# Side-chain changes in a minibinder against an IS30-like transposase domain

A binder at this site had to accommodate aromatic rings and a leucine lying close to charged arginines and aspartates, covering nonpolar surface without stranding charges away from water. The target was the transposase IS30-like HTH domain-containing protein from Methanocorpusculum labreanum, possibly a single domain of it, and the binder was a helical miniprotein of 81 residues. All structures and binding effects were computed rather than measured, and may be mistaken.

Target sequence: MRHWYDFPELLDRRKLKGLVDAGLSVRELSVREGCSRQCVVTALNRHGLTAKGQRGVMPRFLGRRKG

Starting design: SDEEIDDIVDMVTTLADAALDAINHGRKSPLPTIKKILKDARELAKEVAKGAGGSSRKKRILRKAMRVANKAIKLIEENLS

Here is the predicted structure of the unmutated complex.
Amino acid sequence: MRHWYDFPELLDRRKLKGLVDAGLSVRELSVREGCSRQCVVTALNRHGLTAKGQRGVMPRFLGRRKG
Amino acid sequence: SDEEIDDIVDMVTTLADAALDAINHGRKSPLPTIKKILKDARELAKEVAKGAGGSSRKKRILRKAMRVANKAIKLIEENLS
């Protein structure tokens, strides 16, 4: 069984954030990484990122960071 | 900035948790990559702390993140021996 952390590009938050900021959707990330959409969503949630096509998986955590 | 601090904390806590989960499941393959990224996050935390001005709260948060990263790195090294 593969976990989200078995995909190196999902481990590096800065790389993943760059792709999200460039507008890649969950589907596009899944295709790019060669992993399931569930793996992508798990990685995004773990890193506190949200991509296009991702539903509010943990709305309570929308208490979000403030800069 | 506060966003940089939050990003560093998220990087460190997420990867420390991932390392622990991988070790608990006997999965060593992700550990070298996790270790590398944790080292990068520790260096970033150090640099951001230097630029935090007089904010003791921001420096305290970043030092704690560095301690978590150090602990996770040590654990990884013990499991990659």

Each mutant was made from, and compared with, the best design so far, and only improvements were carried forward. Residues belong to the binder unless assigned to the target.

## Asp21 to Leu and Pro30 to Trp

Changing Asp21 to Leu and Pro30 to Trp was strongly disfavored by the calculation. Asp21 in helix 1 and Pro30 in helix 2 had both rested against target Tyr5, with Asp21 also hydrogen bonding to it. The mutant could not be placed reliably, so the lost polar group and the added bulk both remained possible causes.

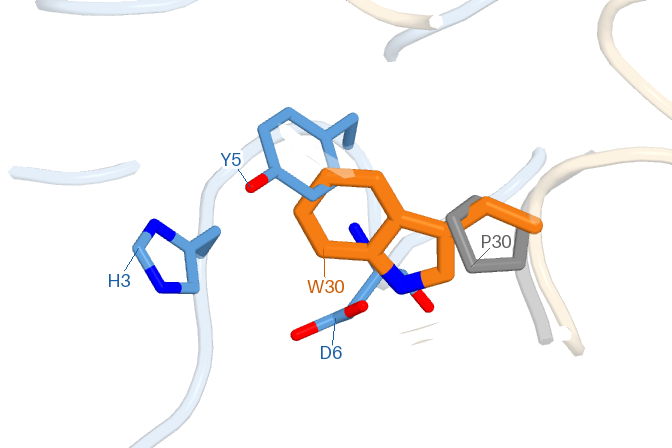
Pro30 to Trp, overlaid on the earlier pose near target His3, Tyr5 and Asp6, with the old side chain gray, the new one orange and target residues blue. These views use one predicted model apiece and draw its polar contacts as dashes; the text goes by what most predictions agree on, which may be fewer bonds.

## Asp7 to Ser and Ile34 to Phe

With Asp7 to Ser and Ile34 to Phe, computed binding went down sharply. Asp7 in helix 1 had formed a salt bridge with target Arg13, and Ile34 in helix 2 had touched target Leu11. No dependable complex emerged. Serine lacks the charge for that bridge, and phenylalanine may have crowded the leucine.

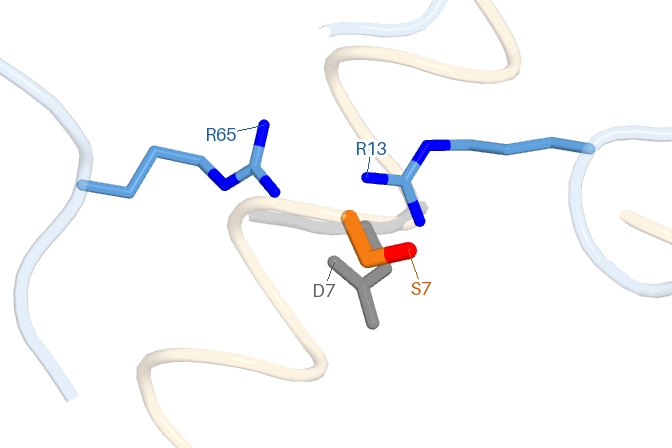
Asp7 to Ser, overlaid on the earlier pose near target Arg13 and Arg65.

## Ala18 to Leu

The predicted effect of Ala18 to Leu was large and negative. This helix 1 methyl group had sat against target Trp4 and Tyr5. The mutant's binding geometry was uncertain, but the rings probably left too little room for a branched side chain.

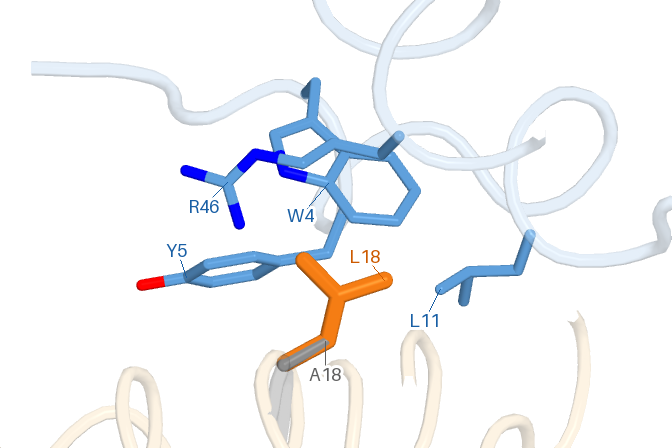
Ala18 to Leu, overlaid on the earlier pose among target Trp4, Tyr5, Leu11 and Arg46.

## Asp21 to Glu

Changing Asp21 to Glu left computed binding about the same. The longer acid exchanged its contacts with target Tyr5 for a salt bridge to target Arg46. His25 and Arg27 picked up that tyrosine, while Ala18 lost it and Thr14 lost target Trp4. Gains and losses may have cancelled, and Asp21 stayed.

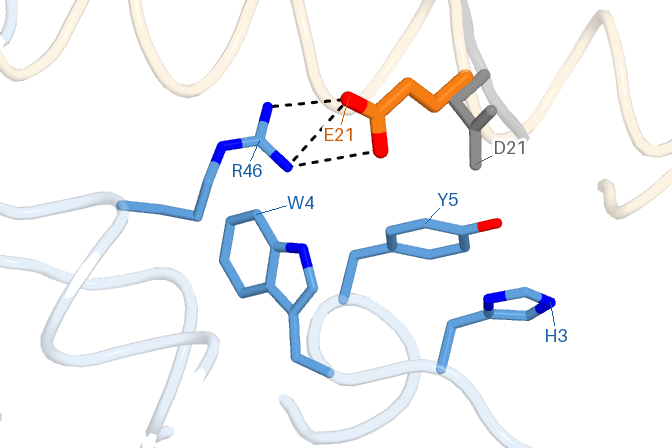
Asp21 to Glu, with target His3, Trp4, Tyr5 and Arg46.

## Asp7 to Glu

The calculation was indifferent to Asp7 to Glu. Glutamate kept the salt bridge to target Arg13 and added one to target Arg14, while His25 came against target His3. The extra ion pair may have been worth little because water competes well for surface charges.

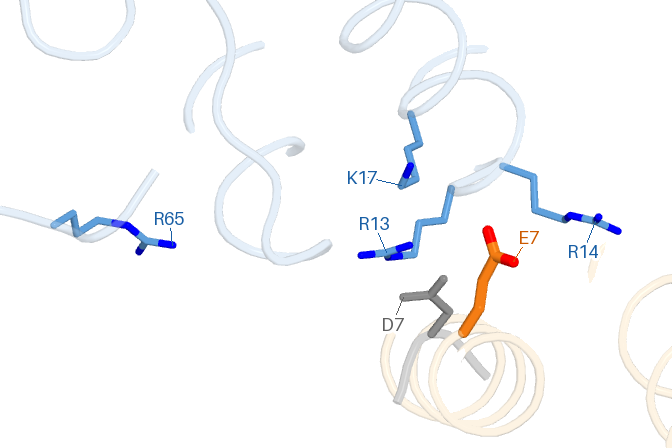
Asp7 to Glu, with target Arg13, Arg14, Lys17 and Arg65.

## Asp10 to Gln and Thr14 to Trp

The mutant combining Asp10 to Gln and Thr14 to Trp, both in helix 1, greatly underperformed in silico. Asp10 had paired with target Arg65. Thr14 had nestled among target Trp4, Arg46 and His47, hydrogen bonding to that arginine's backbone. An indole may not have fitted there, although no trustworthy arrangement was found and neither change was tested alone.

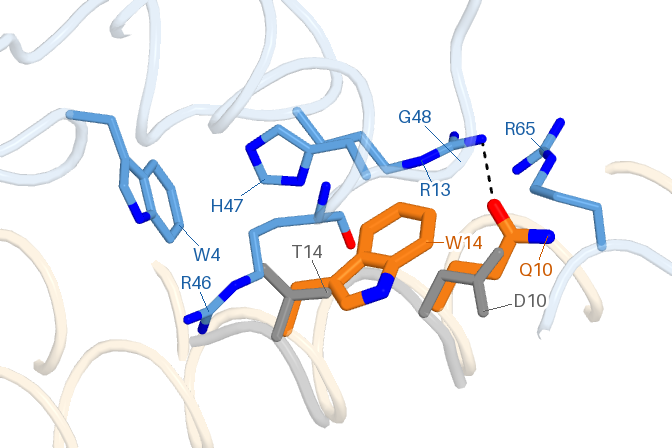
Thr14 to Trp and Asp10 to Gln, with target Trp4, Arg13, Arg46, His47 and Arg65.

## Thr14 to Val and Ile37 to Leu

Together, Thr14 to Val and Ile37 to Leu were expected to enhance affinity, and both were carried forward. Valine gave up the backbone hydrogen bond but still met target Trp4, Arg46 and His47. In helix 2, Leu37 covered target Leu11 and Asp12 as isoleucine had. Easier burial of valine or a better fit of leucine could have contributed, but their effects were not separated.

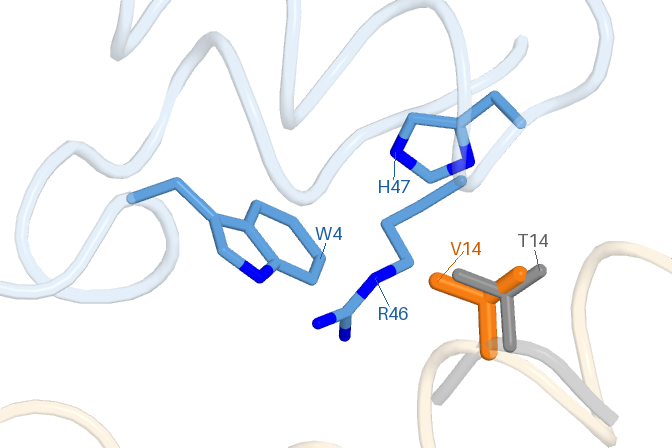
Thr14 to Val, with target Trp4, Arg46 and His47.

## Asp10 to Thr and Leu15 to Arg

Pairing Asp10 to Thr with Leu15 to Arg had a strongly negative predicted effect. In the best design so far, Asp10 only grazed target Arg13, and Leu15, also in helix 1, only brushed target Leu11. These faint contacts did not explain the loss, and the mutant gave no reliable model of the complex.

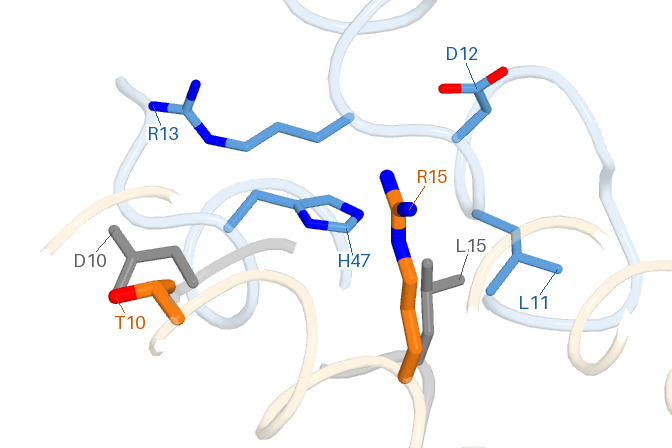
Leu15 to Arg and Asp10 to Thr, with target Leu11, Asp12, Arg13 and His47.

## Asp21 to Glu alongside Val14 and Leu37

In this background, Asp21 to Glu was strongly favored by the calculation and was kept. Glutamate again reached target Arg46, but now also hydrogen bonded to target Trp4 and stayed against target Tyr5. His25 gained a hydrogen bond to that tyrosine and Asp10 paired with target Arg13, although Val14 and Ala18 lost some aromatic contact. The same change had been neutral earlier, so its value apparently depended on Val14, Leu37 or both.

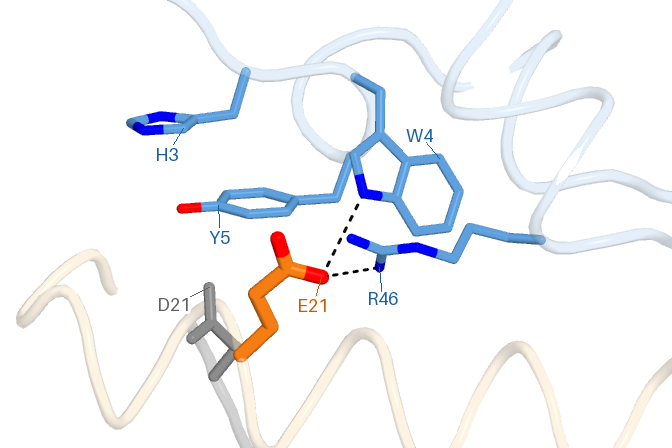
Asp21 to Glu, beside target His3, Trp4, Tyr5 and Arg46.

## Glu21 to Asp and Arg27 to Asn

Changing Glu21 to Asp and Arg27 to Asn was expected to reduce affinity greatly. The shorter acid lost target Trp4 and Arg46 and returned to hydrogen bonding with target Tyr5. In the loop, Arg27 had lain against that tyrosine and formed a salt bridge with target Asp6, whereas asparagine offered the aspartate only a hydrogen bond. Either broken ion pair could have mattered.

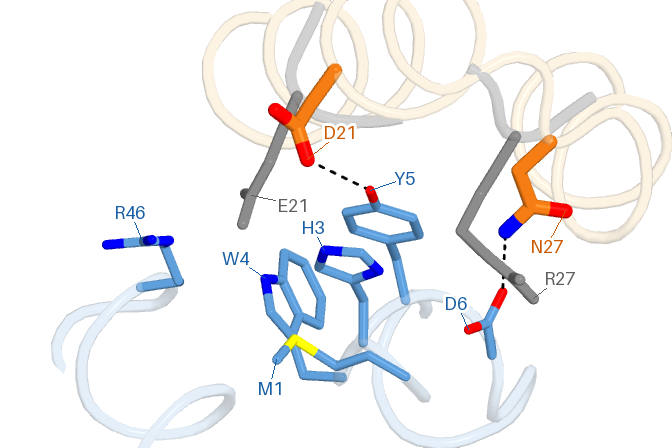
Glu21 to Asp and Arg27 to Asn, with target Trp4, Tyr5, Asp6 and Arg46.

## Leu37 to Arg and Ala49 to Leu

After Leu37 to Arg and Ala49 to Leu, computed binding went down steeply. Arg37 merely skimmed target Pro8 and Asp12, abandoning the contact with target Leu11. Position 49 in helix 2 had no lasting target contact in either form. Lost nonpolar packing was a plausible cause, though an effect of Leu49 on the fold was not excluded.

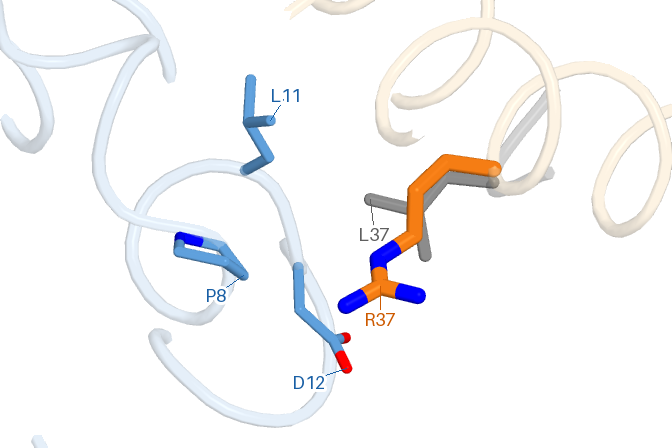
Leu37 to Arg, with target Pro8, Leu11 and Asp12.

## His25 to Tyr

The His25 to Tyr mutant underperformed in silico. The larger ring on helix 1 leaned on target His3 but did not replace histidine's hydrogen bond to target Tyr5, and Glu21 lost its bond to target Trp4. Val14 regained that tryptophan, apparently without making up for the lost polar contacts.

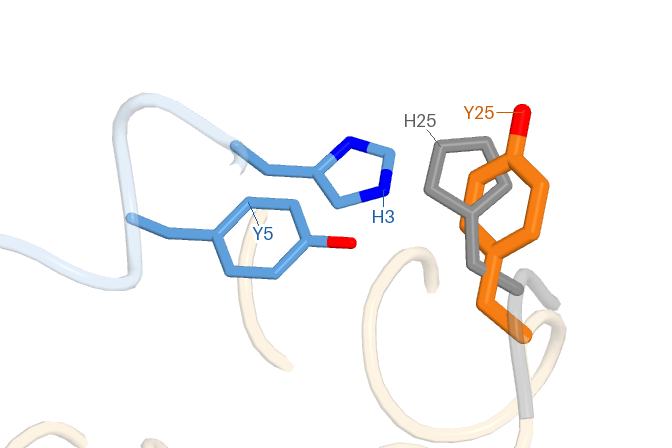
His25 to Tyr, with target His3 and Tyr5.

## Asp10 to Thr

On its own, Asp10 to Thr had a positive predicted effect, and it entered the best design so far. Threonine surrendered the salt bridge to target Arg13 but still lay against that residue and also reached target His47. Packing seemed more useful here than charge. The result also pointed to Arg15 as the likely liability in the earlier double mutant.

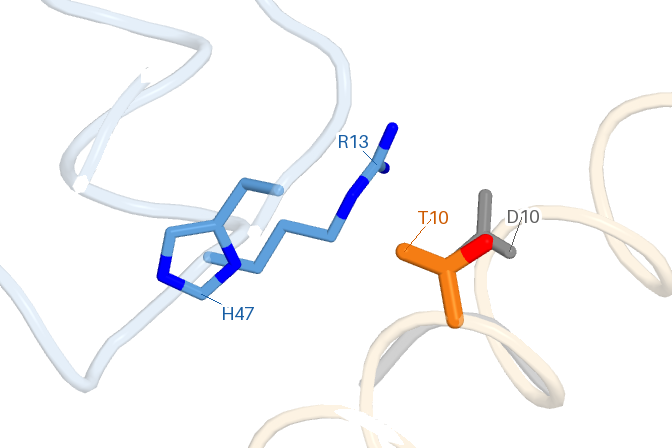
Asp10 to Thr, with target Arg13 and His47.

## Leu15 to Lys

Changing Leu15 to Lys was heavily disfavored by the calculation. Nonpolar contact with target Leu11 gave way to a hydrogen bond to its backbone. As with arginine, a positive charge was probably costly to bury beside this leucine.

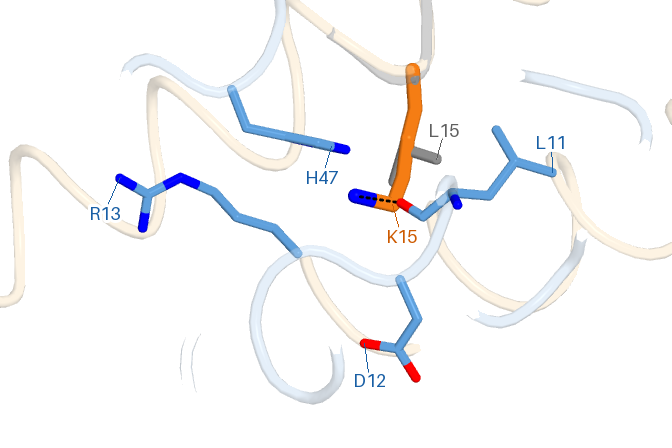
Leu15 to Lys, with target Leu11, Asp12, Arg13 and His47.

## Ile5 to Val

Shortening Ile5 to Val made no appreciable difference in silico. Neither side chain at this helix 1 position engaged the target consistently, so the missing carbon presumably had little bearing on the interface.

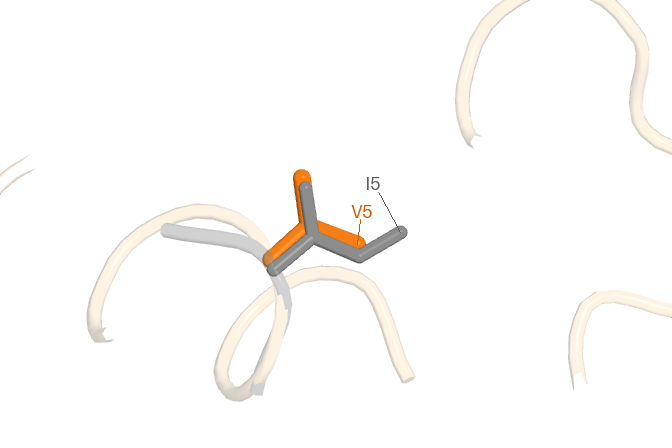
Ile5 to Val, with no target residue near enough to be drawn.

## His25 to Gln

For His25 to Gln, the predicted effect was neutral. Glutamine hydrogen bonded to target His3 and Tyr5, while Glu21 slipped off that tyrosine and Leu44 met target Arg14. Unlike Tyr25, Gln25 preserved the bond to target Tyr5, which may explain why it was tolerated.

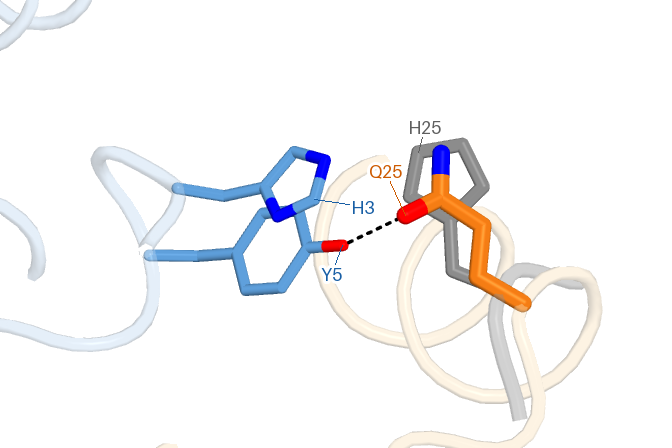
His25 to Gln, with target His3 and Tyr5.

## Ser29 to Lys

Computed binding held about level with Ser29 to Lys. The serine in helix 2 had made only glancing contact with target Asp6, and lysine found no stable partner. An opposite charge nearby was evidently not enough to create a salt bridge.

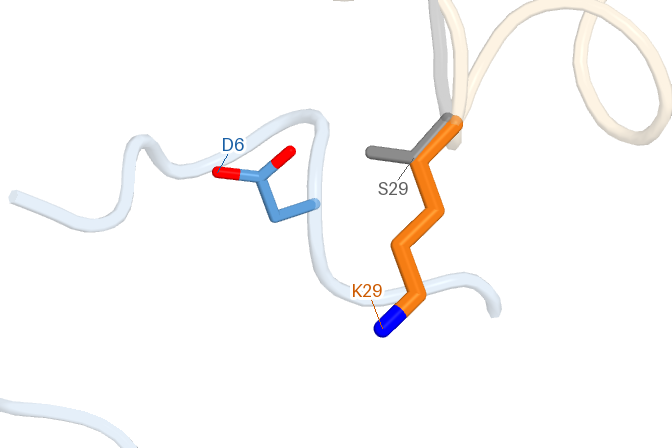
Ser29 to Lys, with target Asp6.

## Met11 to Glu

Changing Met11 to Glu was expected to leave affinity much as it was. This helix 1 methionine had lain along target Arg13 and Arg14. Glutamate kept only the former contact and approached the like charge of target Asp12. Attraction to the nearby arginines may have offset that repulsion.

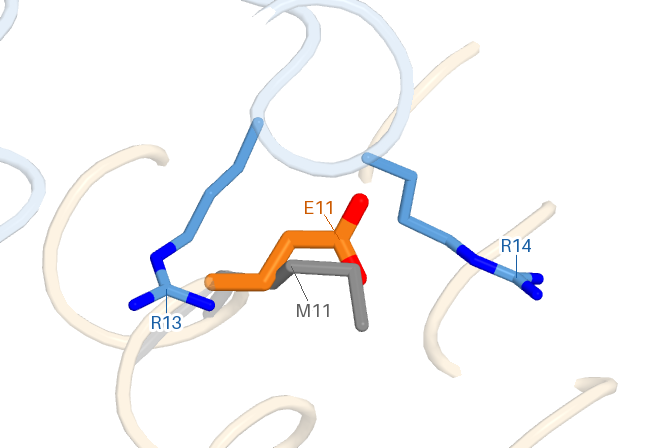
Met11 to Glu, with target Arg13 and Arg14.

## Asp7 to Glu and Glu77 to Asp

The combination of Asp7 to Glu and Glu77 to Asp was neither favored nor disfavored by the calculation. Glu7 retained the salt bridge to target Arg13, and both it and Leu44 came against target Arg14. Position 77 in helix 3 made no persistent target contact before or after. Neither change was kept.

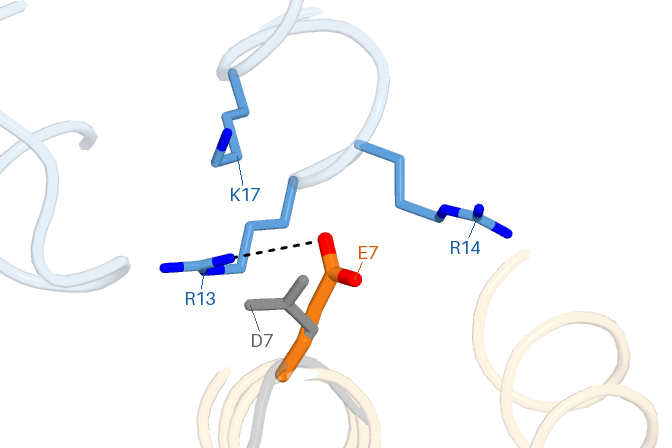
Asp7 to Glu, with target Arg13, Arg14 and Lys17.

## The final design and the target's preferences

The best design overall carried Asp10 to Thr, Thr14 to Val, Asp21 to Glu and Ile37 to Leu. It far outperformed the starting design in silico, and its interface was predicted with confidence.

Final design: SDEEIDDIVTMVTVLADAALEAINHGRKSPLPTIKKLLKDARELAKEVAKGAGGSSRKKRILRKAMRVANKAIKLIEENLS

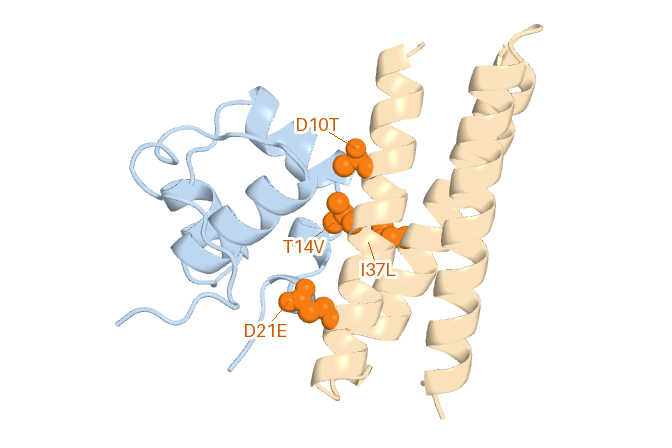
The final complex, with the target pale blue, the binder pale orange and side chains that differ from the start as orange spheres.

The predictions favored a compact, nonpolar center. Val14 and Ala18 lay against target Trp4, while Leu15, Ile34 and Leu37 gathered around target Leu11. Beside them, threonine was preferred to aspartate at position 10, where it touched target Arg13 and His47.

Around this center, the predictions favored polar groups with suitable reach: Glu21 to pair with target Arg46, once Val14 and Leu37 were present, and histidine or glutamine at position 25 to hydrogen bond with target Tyr5. Either acid at position 7 paired with target Arg13, and Arg27 paired with target Asp6, though neither charge was removed in isolation. Positions 5, 11, 29 and 77 tolerated the changes tried.

The clearest things to avoid were a larger side chain at position 18, positive charge at 15 and tyrosine at 25. Large aromatics at 14, 30 or 34 and arginine at 37 were also disfavored by the calculation, but only in double mutants, so their individual costs remained uncertain.